# Side-chain swaps in a minibinder against a bacterial cytidylyltransferase

The target is a bacterial cytidylyltransferase.

Target sequence: MEKGKNKIVATIEARMTSSRLPGKVLKEVLNKPMLYYLIQRLRAVPSIDEIVLATTINQTDDVLVDFAKNEGISYFRGSENDVMSRVLGAGESAKADIIVEITADCPIIDPAVVDQTIQLYLYNPCDYASNVVVRSYPIGMDTQVFSLDTLKKSFSLTEDKLDREHVTRHIRQNPNLFKQVHLVSSYLDYWPELAITLDEVSDYELIKKIIEYFYEKNPLFTCADIVALIKEKESWVAINRDVKRKGLN

Starting binder sequence: MTLEEKVEALAERYGLEVVRFRLGGEVNYFFASPDDDEAPGFSIATDEEFEEAEREVDEFYRR

In silico complex, binder last:
């Protein structure tokens, strides 16, 4: 594969009804929806050529298509439950060579972490690179990078419902078929137990406080900035500590 | 009643949560059941959209 000329496409999986907090992806902080913050951060990643919102054909997600148009990004509509096919379709619609798979529940993802994961993929012989298999970063920095062809191969080899729902599960579980490399954090970014992902209302409350703290002075605050803040403001850890996470495994 | 008041009243009737957001300079309201993925979800920005949502939500919960 000629990596120096490859089209790198970030796909954002989003739907209005997929969580314990309906509409969370458009819930506002500082009069901007959560999805705005994610898109702004992905736009700061130098190696990303295009952003595609991968949403569903359900009428409830028409508003996400309108949102994508308003933000000037591409969109793709596919299956609600076969998320793997939807991400594949999104990559195909944008003529991607490389997919950077991002979920909409990571609104304060660090663009440097995203780019580091992309660079890890580009400069090492592998089929898959991520920061999710070897846990080191907070939950909410999740970045997975692979070629369109790798996802096509995986798609052809599995019809398992969990593999279709979780996109890269088949890839991650078959290291004999898919060579993997892993991005592991520096000490300043390290906190695998911290969740800054958006699943429930208490997650929203924590993320809101973080955005409100940083945004006016540094809208592209980093993973290290967040970790340092939460270490200083220890009571903030408790805000979402009891949320049960599903789908990460 | 304002659109916001109507949406809040409908959501309260069935224990739904309301999310308020701006899209294209207009205020939108979205609601769905947090505990029932089969329950309908609605995005509302106009009185017409509210009336359609109310009919569908009322019909769903009548069953």
């Amino acid at each position: 594969m000629e990596k120096g000329k490859n089209k790198i496409v970030a796909t954002i999986e989003a739907r209005m009804t997929s969580s314990r907090l309906p509409g969370k992806v458009l819930k506002e902080v500082l009069n901007k929806p959560m999805l705005y913050y994610l898109i702004q951060r992905l736009r700061a990643v130098p190696s990303i050529d295009e952003i595609v919102l991968a949403t569903t054909i359900n009428q409830t997600d028409d508003v996400l298509v309108d949102f994508a148009k308003n933000e000037g990004i591409s969109y793709f509509r596919g299956s609600e439950n076969d998320v793997m096919s939807r991400v594949l379709g999104a990559g195909e619609s944008a003529k991607a060579d490389i997919i950077v798979e991002i979920t909409a529940d990571c609104p304060i993802i660090d663009p440097a972490v995203v780019d580091q994961t992309i660079q890890l993929y580009l400069y090492n012989p592998c089929d898959y690179a991520s920061n999710v298999v070897v846990r080191s970063y907070p939950i909410g920095m999740d970045t997975q990078v692979f070629s369109l062809d790798t996802l096509k191969k995986s798609f052809s080899l599995t019809e398992d419902k969990l593999d279709r729902e979780h996109v890269t599960r088949h890839i991650r579980q078959n290291p004999n078929l898919f060579k993997q490399v892993h991005l592991v954090s520096s000490y300043l970014d390290y906190w695998p137990e911290l969740a800054i992902t958006l699943d429930e209302v208490s997650d929203y409350e924590l993320i809101k406080k973080i955005i409100e703290y940083f945004y006016e002075k540094n809208p592209l605050f980093t993973c290290a900035d967040i970790v340092a803040l939460i270490k200083e403001k220890e009571s903030w850890v408790a805000i979402n500590r009891d949320v049960k996470r599903k789908g990460l495994n | 009643m304002t659109l916001e008041e109507k949406v809040e009243a409908l959501a309260e009737r069935y224990g739904l949560e309301v999310v308020r957001f701006r899209l294209g300079g207009e205020v939108n309201y979205f609601f769905a059941s947090p505990d029932d993925d089969e329950a309908p979800g609605f995005s509302i920005a106009t009185d017409e959209e509210f009336e359609e949502a109310e009919r569908e939500v009322d019909e769903f919960y009548r069953r």

All structures and binding effects described here are predicted by computation, and none is an experimental measurement.

## 1. Alanine in place of Ser43

Ser43, on the binder's third strand, rests against the target's Val63. Putting alanine there is computed to be favorable, and the variant becomes the best design so far. Ala43 keeps the same contact. A methyl group probably suits the nonpolar valine better than a hydroxyl, which cannot hydrogen-bond to that side chain.

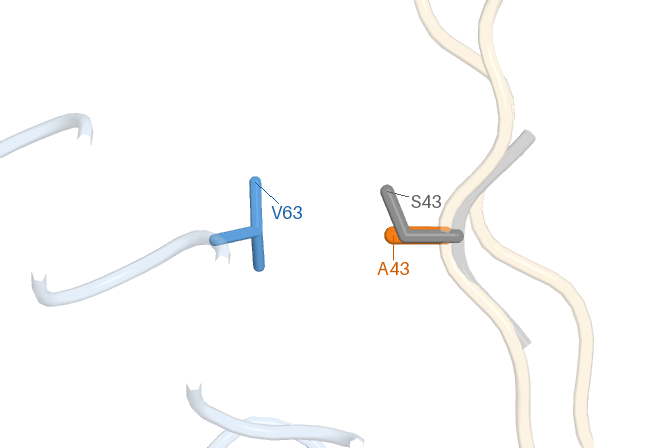
Alanine in place of binder Ser43 beside target Val63, with the old side chain gray, the new one orange and target residues blue. Each close-up shows one of several predicted models, with close polar atoms joined by dashes; the text counts only contacts that most of the models share.

## 2. Tyrosine in place of Phe21

The binder's Phe21, on the first strand, lies against target Leu26, Glu28 and Val63. Tyrosine here is computed to be strongly unfavorable and is dropped. The variant has no reliably predicted bound position. Since tyrosine adds only a hydroxyl, this largely nonpolar site may lack either room or a partner for it.

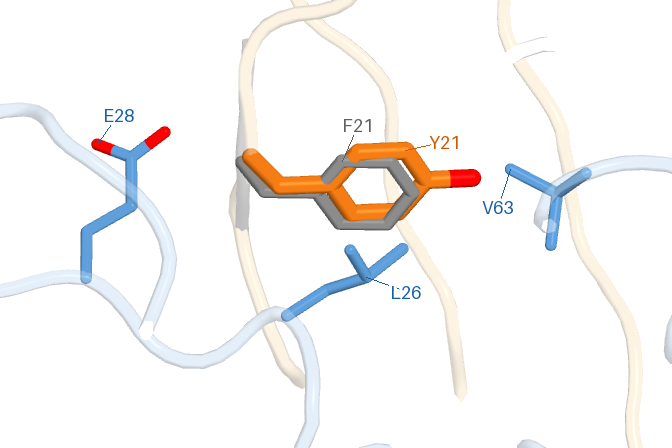
Tyrosine in place of binder Phe21, with target Leu26, Glu28 and Val63.

## 3. Methionine in place of Phe30

On the binder's second strand, Phe30 covers target Met16, Pro22 and Gly23. The swap to methionine is computed to be highly unfavorable, so phenylalanine stays. No dependable complex emerges. Methionine is also hydrophobic, but its flexible chain may be a poor substitute for a broad, rigid ring.

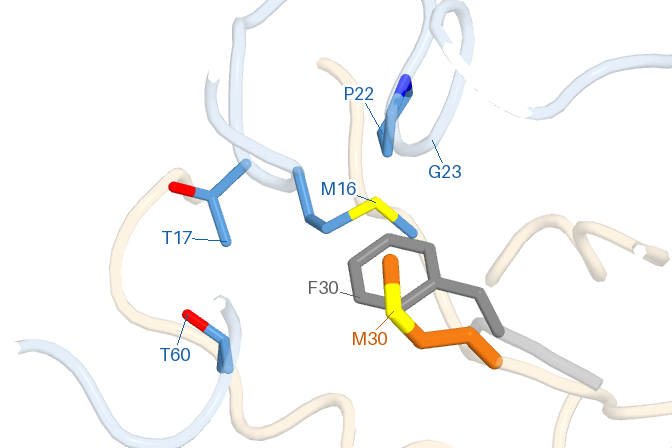
Methionine in place of binder Phe30, overlaid on the earlier design's pose, with target Met16, Thr17, Pro22, Gly23 and Thr60.

## 4. Histidine in place of Arg22

Arg22, on the binder's first strand, holds target Glu28 through a backbone hydrogen bond. Histidine is computed to be favorable and is carried forward. His22 preserves that bond, adds another to Glu28 and sits snugly against it. Arginine might seem the natural partner for glutamate, but it forms no steady salt bridge here, and the shorter ring appears better placed.

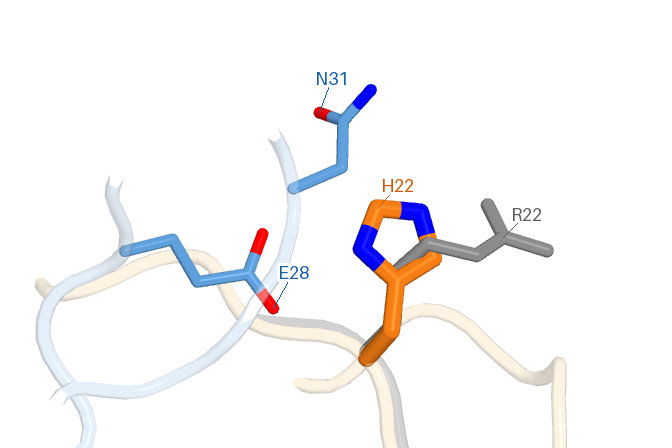
Histidine in place of binder Arg22, with target Glu28 and Asn31.

## 5. Tyrosine in place of Phe60

Phe60 belongs to the binder's second helix and has no lasting contact with the target. With tyrosine there, the change is computed to be favorable, and it joins the best design so far. Tyr60 also stays clear of the target, although the binder's His22 now touches target Asn31. The contacts offer no direct explanation for the gain.

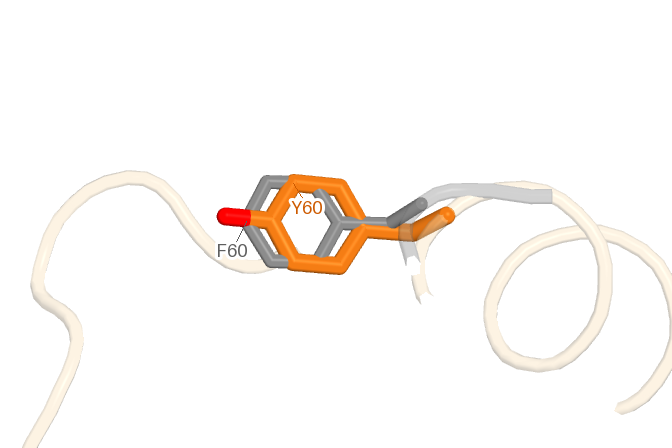
Tyrosine in place of binder Phe60, with no target residue near enough to draw.

## 6. Valine in place of Glu17, glycine in place of Ala32, valine in place of Ile44

These swaps fall on the binder's first, second and third strands, respectively. Glu17 leans on target Pro22, Ala32 only grazes it, and Ile44 makes no steady target contact. The combination is computed to be favorable, and all three are kept.

Val17 still meets Pro22, while Gly32 and Val44 have no persistent target contact. Nearby, binder Val19 trades target Lys27 for Leu26, Phe30 trades Pro22 and Gly23 for Val63, and His22 gains a hydrogen bond to the backbone of Asn31. Valine plausibly suits the proline ring better than a charged glutamate does, but no single swap can be credited.

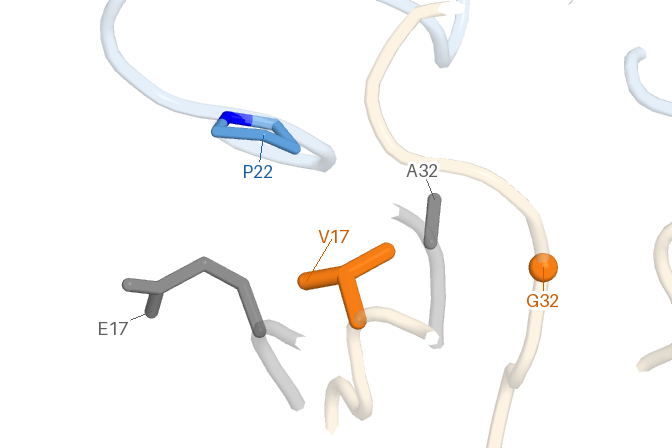
Valine in place of binder Glu17 and glycine in place of Ala32, with target Pro22.

## 7. Lysine in place of Arg20, leucine in place of Phe30, aspartate in place of Gly41

The binder's Arg20, on the first strand, brushes target Glu28, and Phe30 now lies against Met16 and Val63. Binder Gly41, in a loop, makes a backbone hydrogen bond to target Gln59. Together the swaps are computed to be strongly unfavorable and are discarded. The binder's placement becomes uncertain. Losing the ring at position 30 or crowding a charge into position 41 could be responsible, but this variant cannot separate the effects.

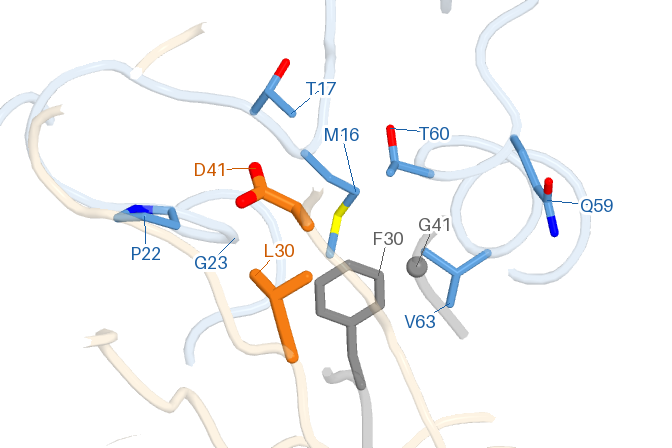
Leucine in place of binder Phe30 and aspartate in place of Gly41, with target residues including Met16, Gln59, Thr60 and Val63.

## 8. Alanine in place of Val19, serine in place of Pro34, alanine in place of Gly41

Binder Val19, on the first strand, contacts target Gly23 and Leu26. The binder's loop residue Pro34 rests on Pro22 and shares a backbone hydrogen bond with Ser18, while Gly41 bonds to Gln59. This set is computed to be unfavorable by a wide margin and is not kept.

The binder shifts. Ala19 no longer reaches Leu26, both loop hydrogen bonds disappear, His22 loses Asn31, and Phe30 slides from Val63 back to Pro22 and Gly23. A smaller strand side chain and altered loop geometry may both contribute.

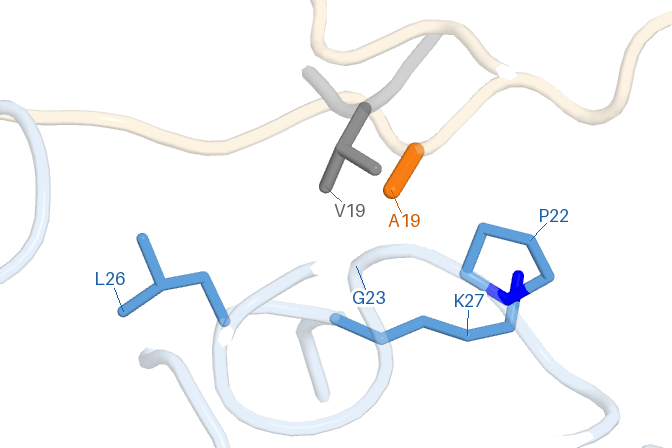
Alanine in place of binder Val19, with target Pro22, Gly23, Leu26 and Lys27.

## 9. Arginine in place of His22

The binder's His22 now touches and hydrogen-bonds to both Glu28 and Asn31 of the target. Restoring arginine is computed to be very unfavorable, and histidine remains. Arg22 retains only the backbone bond to Glu28. The binder also moves, drawing Val19 off target Leu26 and Phe30 off Val63. This agrees with variant 4 and suggests that histidine helps position the whole sheet.

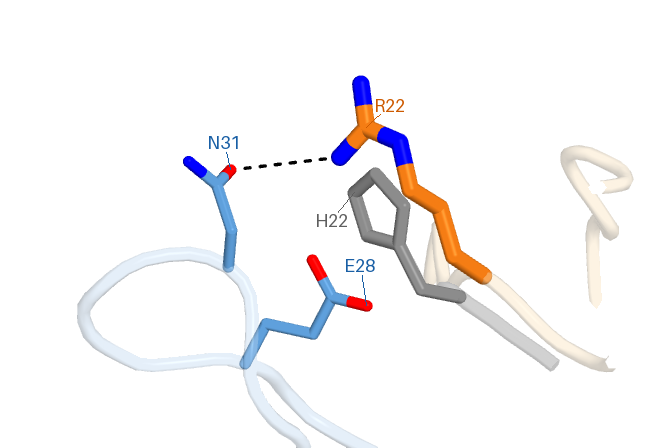
Arginine in place of binder His22, with target Glu28 and Asn31.

## 10. Phenylalanine in place of Leu23, lysine in place of Ala39, alanine in place of Gly41

Leu23, on the binder's first strand, nestles against Asp66, Phe67 and Asn70 on a target helix. In the binder's loop, Ala39 skims target Gln59 and Thr60, and Gly41 bonds to Gln59. The three swaps are computed to be highly unfavorable and are set aside.

Phe23 has the same partners as leucine, and Lys39 just reaches Thr60. Ala41 keeps the Gln59 bond this time and also meets Thr60. However, His22 loses its bond to the Asn31 backbone, and Phe30 loses Val63. Added bulk may disturb the fit at a distance, though which swap does so is unclear.

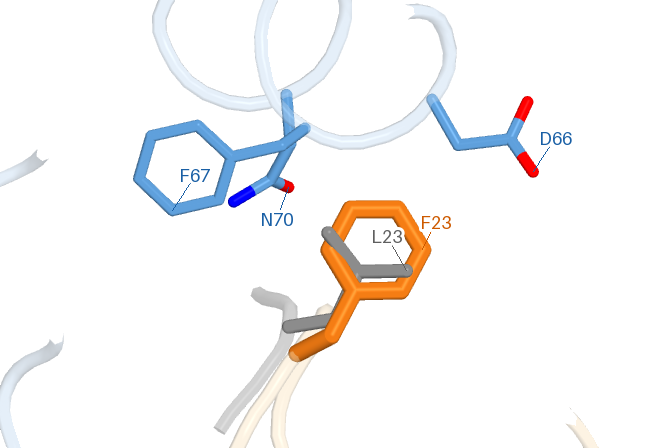
Phenylalanine in place of binder Leu23, with target Asp66, Phe67 and Asn70.

## 11. Phenylalanine in place of Val19, tyrosine in place of Arg20, tyrosine in place of Phe30

Binder Val19 sits on target Gly23 and Leu26, Arg20 lightly touches Glu28, and Phe30 meets Met16 and Val63. Computed to be strongly unfavorable, this variant leaves the best design so far unchanged.

Phe19 adds a contact with Met16, and Tyr30 adds a hydrogen bond to Thr60. Tyr20 has no steady target partner, and His22 loses its bond to the Asn31 backbone. The contacts do not readily explain so large a setback, and they show that a new hydrogen bond need not mean better predicted binding.

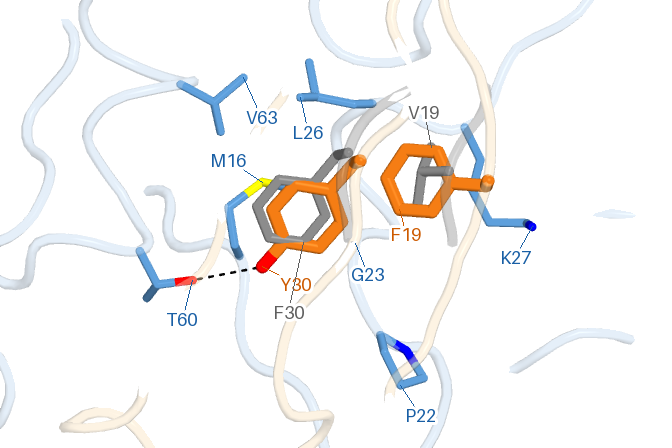
Phenylalanine in place of binder Val19 and tyrosine in place of Phe30, with target residues including Met16, Gly23, Leu26, Thr60 and Val63.

## 12. Valine in place of Leu23, histidine in place of Phe30, methionine in place of Phe42

The binder's Leu23 spans target Asp66, Phe67 and Asn70, Phe30 contacts Met16 and Val63, and third-strand Phe42 grazes Gln59. The result is computed to be very unfavorable, and none of the swaps is retained.

In a shifted complex, Val23 reaches only Asp66, His30 exchanges Val63 for Pro22 and Gly23, and Met42 makes no lasting contact. Binder Val19 also loses Leu26, and His22 loses Asn31. Valine may be too short and histidine too polar for these sites, but their effects are entangled.

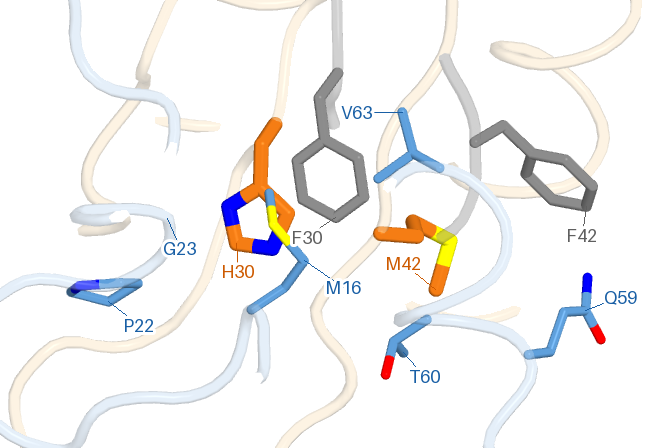
Histidine in place of binder Phe30 and methionine in place of Phe42, with target residues including Met16, Pro22, Gly23, Gln59 and Val63.

## 13. Methionine in place of Phe30

The swap from variant 3 returns, now in a binder whose Phe30 bridges target Met16 and Val63. It is again computed to be strongly unfavorable and is dropped. Once more the complex cannot be modelled with confidence, suggesting that the ring matters in both arrangements of the interface.

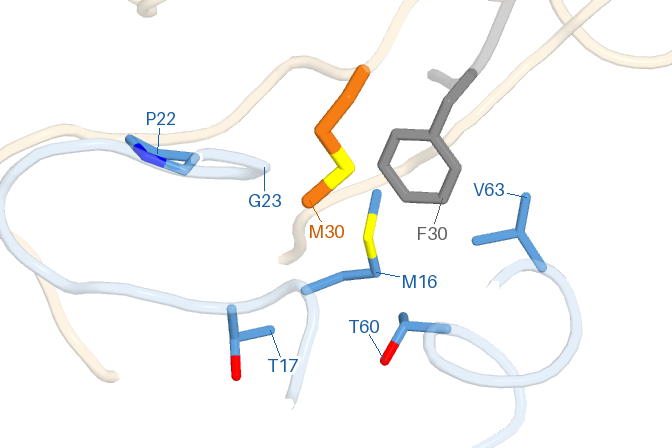
Methionine in place of binder Phe30, with target residues including Met16, Pro22, Gly23 and Val63.

## 14. Tyrosine in place of Leu23

Binder Leu23 fits against target Asp66, Phe67 and Asn70. On its own, tyrosine there is computed to be highly unfavorable, so leucine stays. No trustworthy bound position is found. Together with the phenylalanine and valine variants, which both include other swaps, this hints at a site suited to a medium-sized aliphatic side chain.

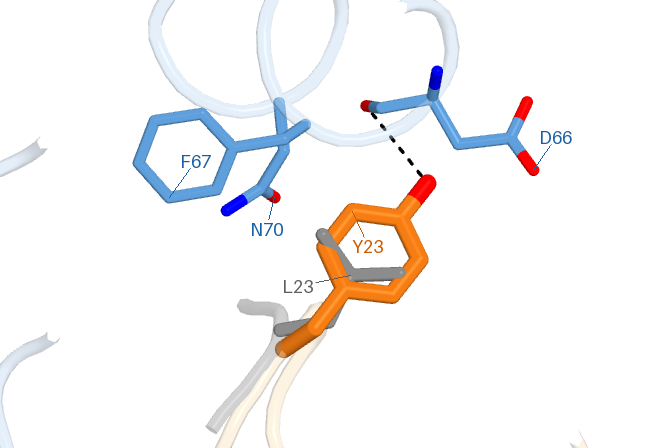
Tyrosine in place of binder Leu23, with target Asp66, Phe67 and Asn70.

## 15. Isoleucine in place of Gly41

The binder's Gly41 has no side chain and engages target Gln59 through its backbone. Isoleucine is computed to be unfavorable to a large degree and is not adopted.

Ile41 presses on Thr60, and the Gln59 bond is lost. As the binder shifts, Val19 leaves Leu26, Phe30 leaves Val63, and His22 loses its bond to the Asn31 backbone. Glycine probably lets the loop approach closely without displacing the sheet, which would also fit the aspartate and alanine variants.

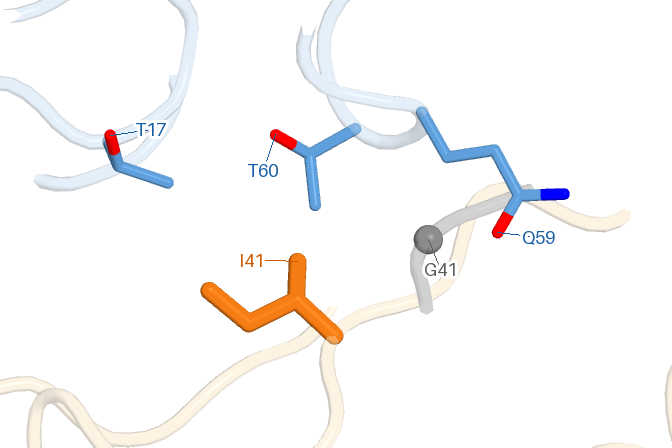
Isoleucine in place of binder Gly41, with target Thr17, Gln59 and Thr60.

## 16. Leucine in place of Phe30

This swap, part of variant 7, now comes alone at the binder position touching target Met16 and Val63. It is computed to be strongly unfavorable, and phenylalanine is retained. The binder again has no reliable placement, so leucine alone could account for the earlier result. Hydrophobicity seems insufficient here: the variants with methionine or leucine lose a defined complex, while those with a flat ring keep one.

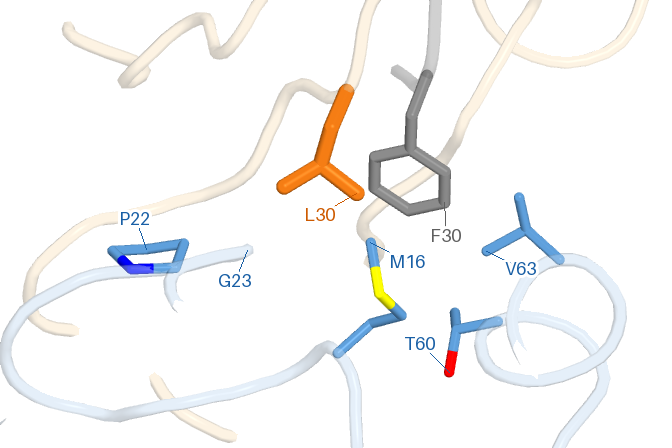
Leucine in place of binder Phe30, with target Met16, Pro22, Gly23, Thr60 and Val63.

## 17. Glutamine in place of Asp37

Asp37, in a binder loop, forms a salt bridge with target Arg15 and hydrogen-bonds to Thr17. It also lies against Glu80, which shares its negative charge. Glutamine is computed to be roughly neutral, and aspartate stays. Gln37 keeps only the contact with Glu80. Relief from charge repulsion may offset the lost salt bridge and hydrogen bond.

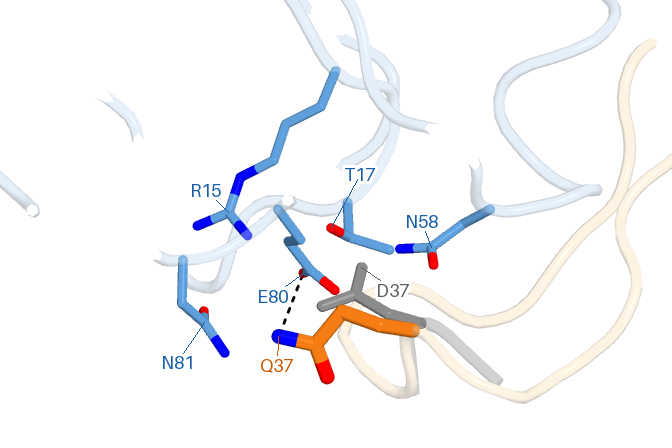
Glutamine in place of binder Asp37, with target Arg15, Thr17, Asn58, Glu80 and Asn81.

## What this target wants from a binder

The best design overall is variant 6, which carries Val17, His22, Gly32, Ala43, Val44 and Tyr60. It is computed to be far more favorable than the starting binder, and its interface is predicted with confidence.

Final binder sequence: MTLEEKVEALAERYGLVVVRFHLGGEVNYFFGSPDDDEAPGFAVATDEEFEEAEREVDEYYRR

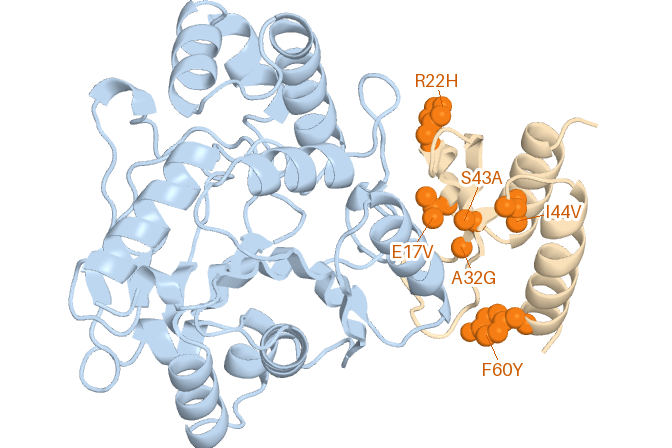
The final complex, with the target pale blue, the binder pale orange and side chains that differ from the start as orange spheres.

The predictions favor a closely fitted, nonpolar sheet face over the target's Met16, Leu26 and Val63. On the binder, that means phenylalanine at positions 21 and 30 and a small alanine at 43. Leucine is preferred at 23, against the helix bearing target Phe67. Valines at 17 and 19 meet target Pro22 and Leu26, respectively, although neither position is tested alone.

Around this face, the predictions favor well-placed hydrogen bonds. Binder His22 engages target Glu28 and Asn31, while the backbones of Pro34 and Gly41 reach Ser18 and Gln59. Binder position 37, near both Arg15 and Glu80 of the target, accepts aspartate or glutamine about equally. Tyrosine is favored at binder position 60 for reasons the interface does not reveal.

The computed results argue against tyrosine at binder positions 21 and 23, methionine or leucine at 30, arginine at 22 and bulk at 41. They also favor keeping His22 bonded to the target's Asn31 backbone, since that bond is lost in many of the poorer variants, even those that gain contacts elsewhere.